The target was cofilin from Naegleria gruberi, a member of a family of actin-binding proteins. Its site combined helical surfaces, a short stretch of strand and both ends of the chain.

Target sequence: MLNCQFDDEIIQTYEEMRMGKGDHKELKFLVLKVEENSVLIDHDLTKLSTLEELTNQLPEKNTRFIIYHLDFEMPSQNTNSQVKEGSRTKMMFITWCPNETNVKEKFQVAAIVKTVKHKLTGLSTTIHCSNRNEIDEKSMIEKCLTFMK

Starting design, a 75-residue minibinder: SKERKERNEKILKELKEFLELLKEFEENGIKSEEQAEKLIKLRNKLDEDVDEEVDISEEFDEKFEKVVEKYLKKQ

On the target, V103, F107, A110 and A111 formed a nonpolar patch flanked by K104, K106, K114 and K117. The site continued across strand residues T126 to H128 and on to K143 and F147. The binder's second helix ran from the patch to the strand, its third also covered the patch, and its first reached the target's C-terminus.

All structures and binding changes here were predicted by computation, and none was observed in an experiment. Each mutant was compared with the parent sequence, meaning the best design up to that point.

## Mutant 1: D49A+V50W

D49A+V50W was predicted to impair binding. Binder D49 and V50, where the second helix gave way to a loop, had only grazed target F147. Alanine kept that marginal contact, while the large tryptophan found no lasting partner. These small contact changes did not explain the loss.

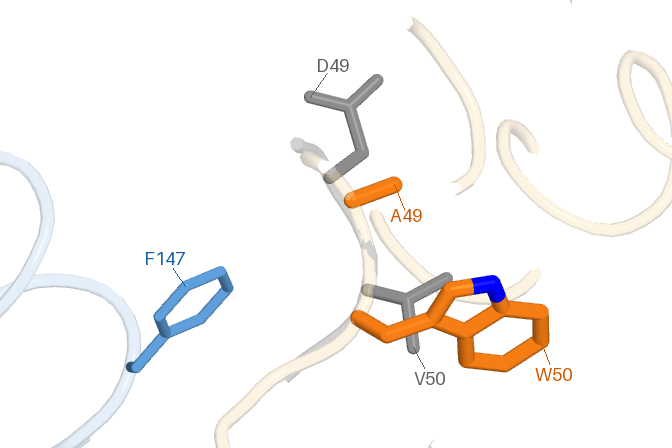
D49A+V50W near target F147, with old side chains in gray, new ones in orange and target residues in blue. Dashes in these pictures mark polar contacts in a single prediction; a bond that most other predictions lack is treated as absent in the text.

## Mutant 2: E33A+E48R

With E33A+E48R, the modelled interface deteriorated sharply, and the binder could no longer be placed reliably. On its second helix, E33 had rested against target V103, while E48 had lain along target I127 and H128 and made hydrogen bonds involving H128 and K143. Arginine may have been unwelcome near that lysine, but either swap could have been responsible.

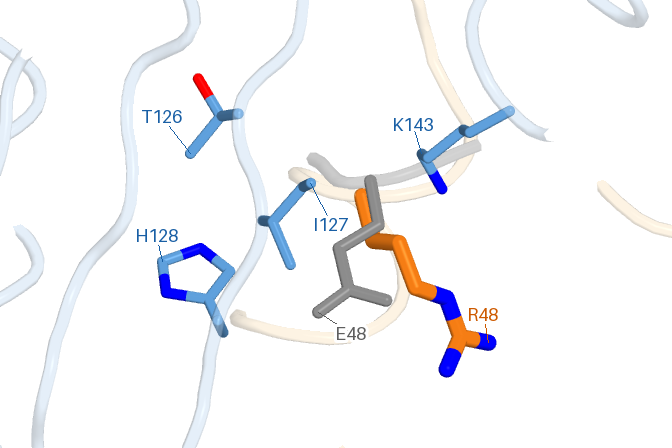
E48R with target T126, I127, H128 and K143.

## Mutant 3: E69D

E69D left predicted binding essentially unchanged. In the binder's third helix, E69 had hydrogen-bonded to the backbone of target M1, which the shorter aspartate only brushed. That bond to a chain end apparently contributed little.

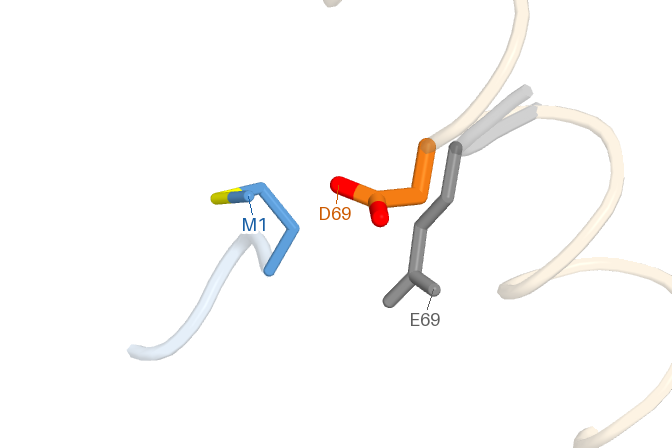
E69D beside target M1.

## Mutant 4: V68T

V68T was computed to be neutral. Threonine resembles valine with a hydroxyl in place of a methyl, and it kept this third-helix position against target F107. Preserving the shape seemed to be enough.

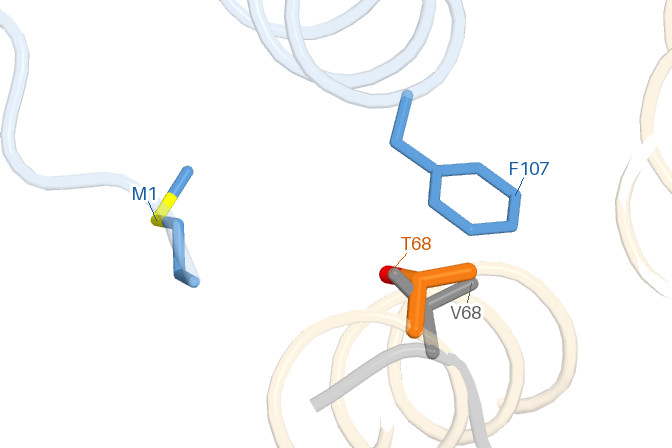
V68T with target M1 and F107.

## Mutant 5: E58D

E58D was predicted to improve binding. Early in the binder's third helix, glutamate had had no persistent partner, whereas aspartate came just within reach of target K114. The shorter acid may have sat better near the lysine, although so faint a contact was a thin explanation. This mutant became the parent sequence.

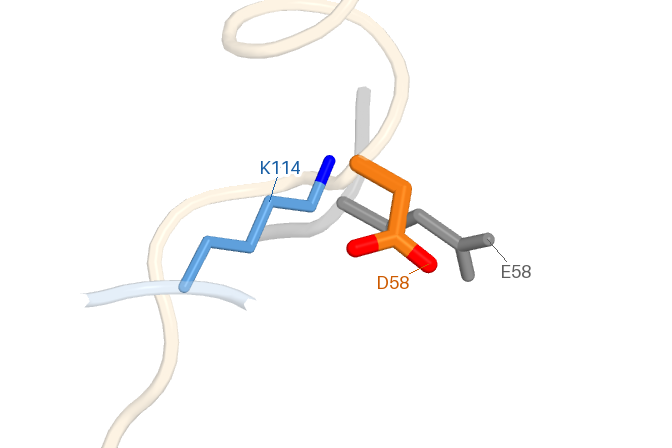
E58D near target K114.

## Mutant 6: E33Y

The E33Y mutant was predicted to bind more weakly. Tyrosine kept the glutamate's contact with target V103 and also reached F107. However, binder A36 and E37 lost V103, and binder I40 moved from target K106 toward A110. The ring may have pushed the second helix out of its preferred seat, or the lost negative charge may have mattered near K106.

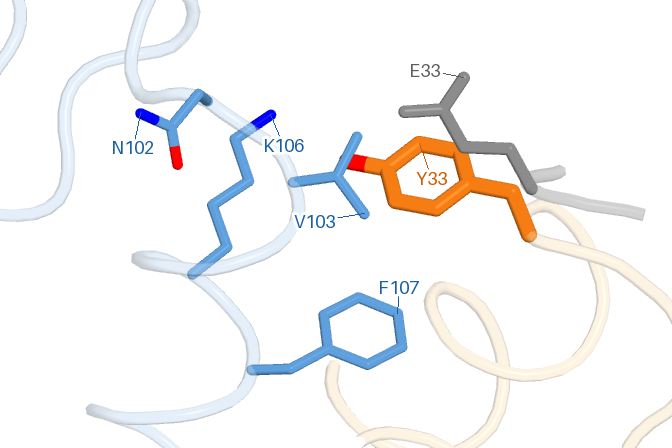
E33Y with target N102, V103, K106 and F107.

## Mutant 7: R43Q+Y71I

R43Q+Y71I was computed to be strongly unfavorable. Binder R43, in the second helix, had lacked a stable partner, and glutamine only skimmed target A110 and K114. In the third helix, Y71 had grazed target V103, while isoleucine settled against F107. Binder A36 and L39 also met F107 as E65 and E69 left it, suggesting a worse fit over the patch that could not be assigned to either swap.

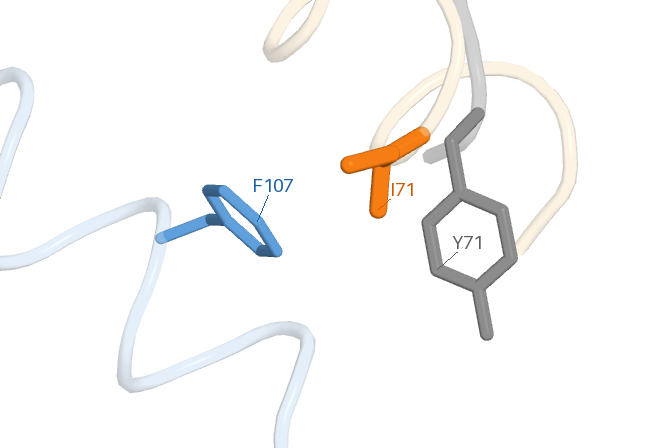
Y71I near target F107, with the old binder laid onto the new pose.

## Mutant 8: I40M+D47Y

I40M+D47Y was predicted to impair binding severely. Both swaps lay in the binder's second helix, where methionine preserved the contacts of I40 with target K106 and F107. D47 had formed a salt bridge with target K117 and a hydrogen bond with H128, and the bulky, uncharged tyrosine made neither. That loss was the likelier cause, though it was not tested alone.

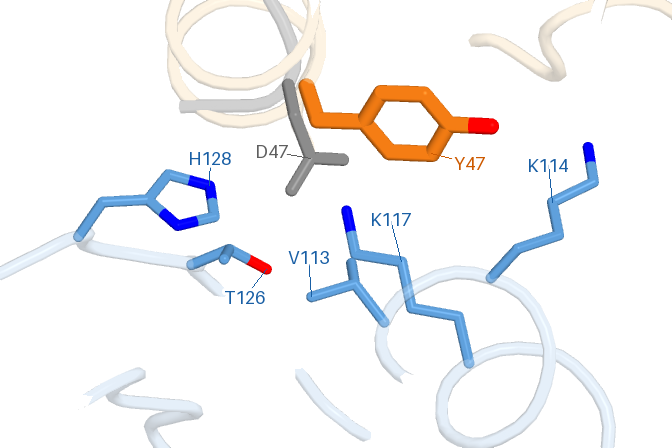
D47Y with target V113, K114, K117, T126 and H128.

## Mutant 9: A36N+Y71G

The modelled interface deteriorated greatly with A36N+Y71G, leaving no trustworthy arrangement of the complex. Binder A36 had sat against target V103, and Y71 had lightly touched it. Asparagine may have been too large and polar for that spot, while glycine removed a whole ring and tends to destabilize helices.

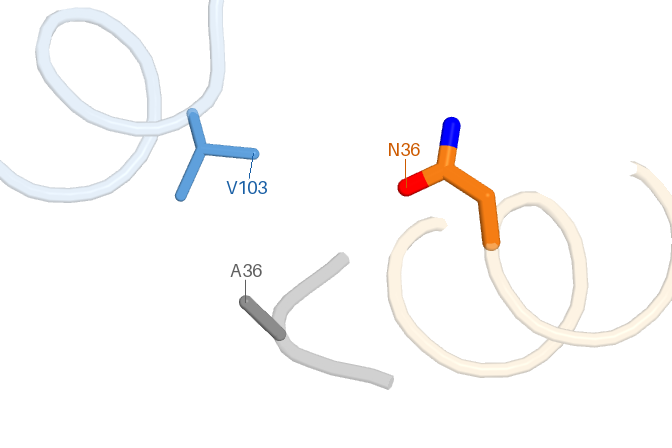
A36N near target V103, with the mutant laid onto the earlier design's pose.

## Mutant 10: V50A+E65I

V50A+E65I was computed to be favorable. In the binder's loop, alanine just reached target F147, where valine had made no regular contact. In the third helix, E65 had leaned on target F107, and isoleucine extended that contact to M1, L2 and A111. A nonpolar side chain plausibly suited this greasy surface better than an acid.

Binder D55 also gained a salt bridge with target K114, I56 a backbone hydrogen bond to it, and R7 a hydrogen bond to the backbone of target T146. Neither swap could be credited alone, and both entered the parent sequence.

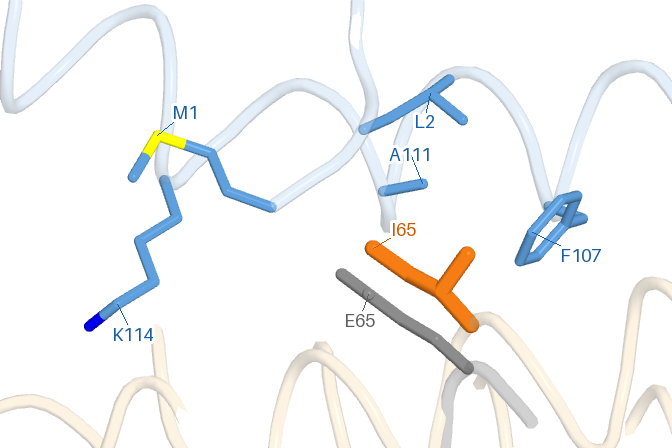
E65I with target M1, L2, F107, A111 and K114.

## Mutant 11: D61T+V68L

Weaker binding was predicted for D61T+V68L. Both third-helix positions kept their partners, 61 with target K114 and 68 with target F107. However, binder D58 lost K114, and binder E48 traded its hold on target H128 for a salt bridge with K143. Removing an acid near K114 or adding bulk over F107 may have shifted the binder.

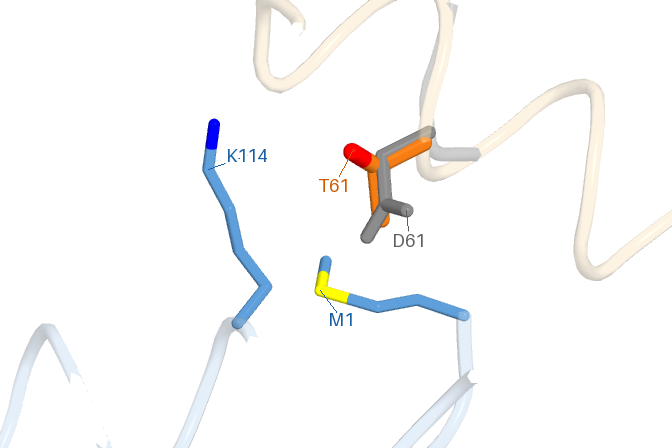
D61T with target M1 and K114.

## Mutant 12: E48R+D61E

E48R+D61E was computed to be unfavorable. Binder R48 kept the backbone hydrogen bond with target K143 but lost the glutamate's contacts with I127 and H128. Binder E61 still lay against target K114, yet D55 and D58 let go of it. As in mutant 2, arginine seemed a poor fit beside the strand, though again it had a companion swap.

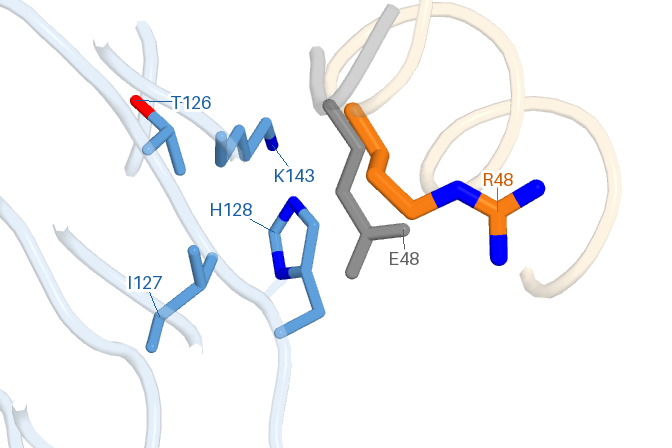
E48R alongside target T126, I127, H128 and K143.

## Mutant 13: K38E+L46V

The modelled interface improved with K38E+L46V. Neither second-helix position made sustained contact with the target, before or after. Binder R7 gained a hydrogen bond to the backbone of target K149, and binder D47 nestled against target H128. The effect was presumably indirect, perhaps through a more negative charge facing a lysine-rich site, or altered packing within the binder. Both swaps were carried forward.

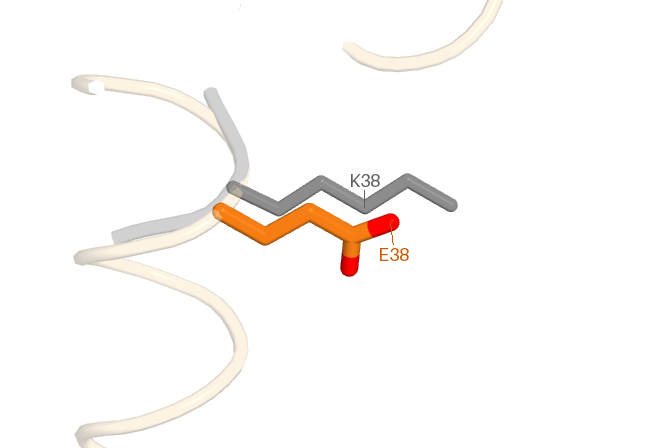
K38E, with no target residue close enough to be drawn.

## Mutant 14: D47Q+L72V

D47Q+L72V was predicted to impair binding. Binder Q47 retained the hydrogen bond to target H128 but, being uncharged, lost the salt bridge with K117. In the third helix, V72 kept leucine's contacts with target K104 and F107. Together with mutant 8, this suggested that the charge at 47 mattered, although binder I56 and D61 also lost target K114.

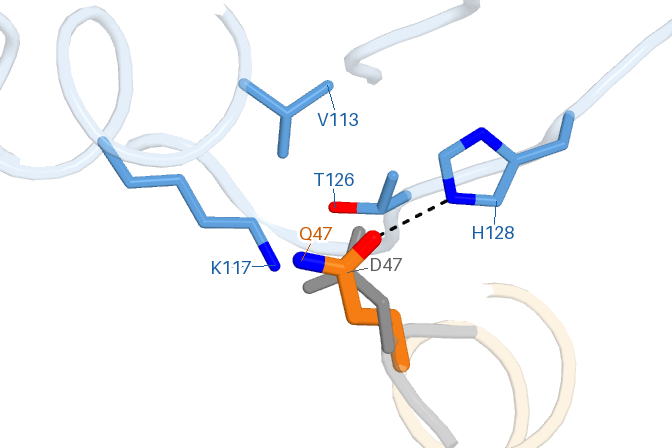
D47Q with target V113, K117, T126 and H128.

## Mutant 15: E62L+L72Y

E62L+L72Y made no appreciable difference to predicted binding. Binder position 62, in the third helix, only brushed target M1 with either side chain. Y72 stayed against target K104 and added a hydrogen bond to its backbone, but both it and binder I65 lost target F107. Gain and loss may have cancelled.

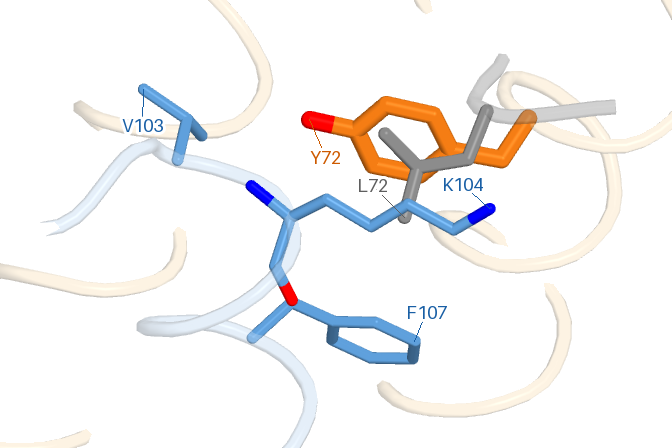
L72Y with target V103, K104 and F107.

## Mutant 16: I56V

With I56V, the modelled interface held level. This binder loop residue hydrogen-bonded to target K114 through its backbone, which a smaller side chain could leave intact. Binder D61 gained a salt bridge with K114, perhaps offset by the positive R43 drawing near the same lysine.

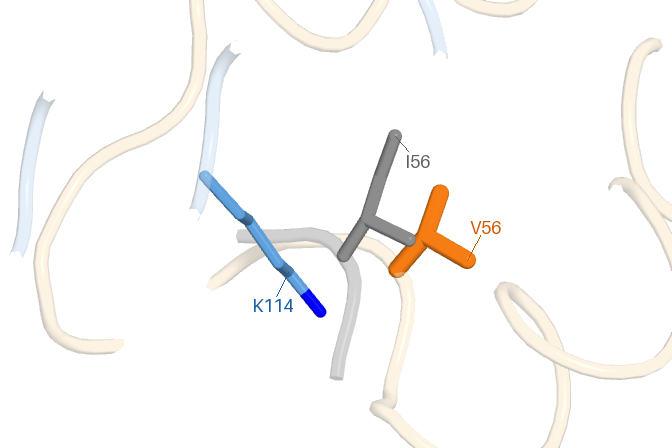
I56V beside target K114.

## Mutant 17: D58E

D58E was predicted to bind about as tightly as the parent sequence. Binder D58 had by now formed a salt bridge with target K114, and the restored glutamate made no lasting contact. The advantage of aspartate in mutant 5 therefore seemed to depend on context, perhaps because binder D55 had since engaged the same lysine.

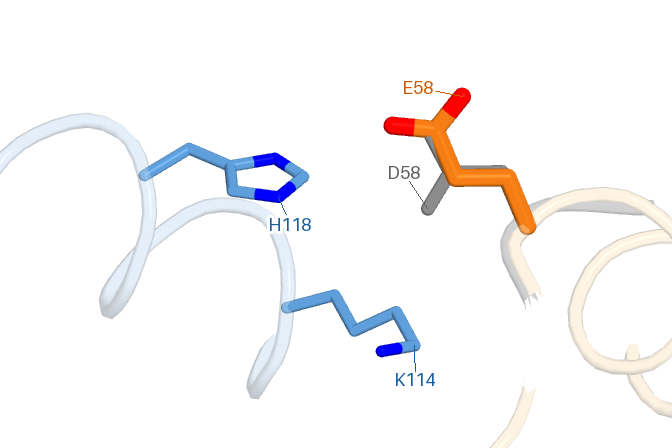
D58E with target K114 and H118.

## The final design

The best design overall was mutant 13, carrying K38E+L46V+V50A+E58D+E65I. It was predicted to bind far more tightly than the starting design, with a confidently modelled interface.

Final sequence: SKERKERNEKILKELKEFLELLKEFEENGIKSEEQAEELIKLRNKVDEDADEEVDISDEFDEKFIKVVEKYLKKQ

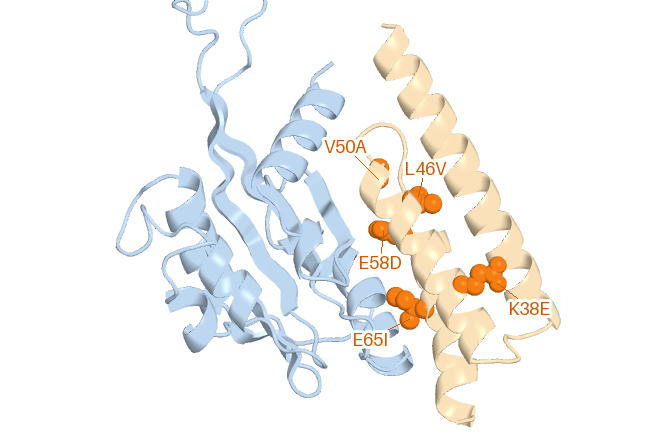
The whole final complex, with the target in pale blue, the binder in pale orange and side chains that differ from the start as orange spheres.

## What this target wanted

The predictions favored nonpolar cover for the patch around target F107, supplied by binder I40, F64, I65, V68 and L72. Around it they favored acids facing target lysines: E37 for K106, D47 for K117, and D55 and D58 for K114, though aspartate at 58 was dispensable by the end. Binder D47 and E48 held the strand at target H128, while R7 hydrogen-bonded to the target's C-terminal backbone.

Similar side chains were tolerated as V68T, E69D and I56V. The predictions argued against tyrosine at binder position 33 and, on the weaker evidence of paired swaps, against neutralizing D47, reversing the charge of E48, replacing Y71, or putting a larger polar residue at A36.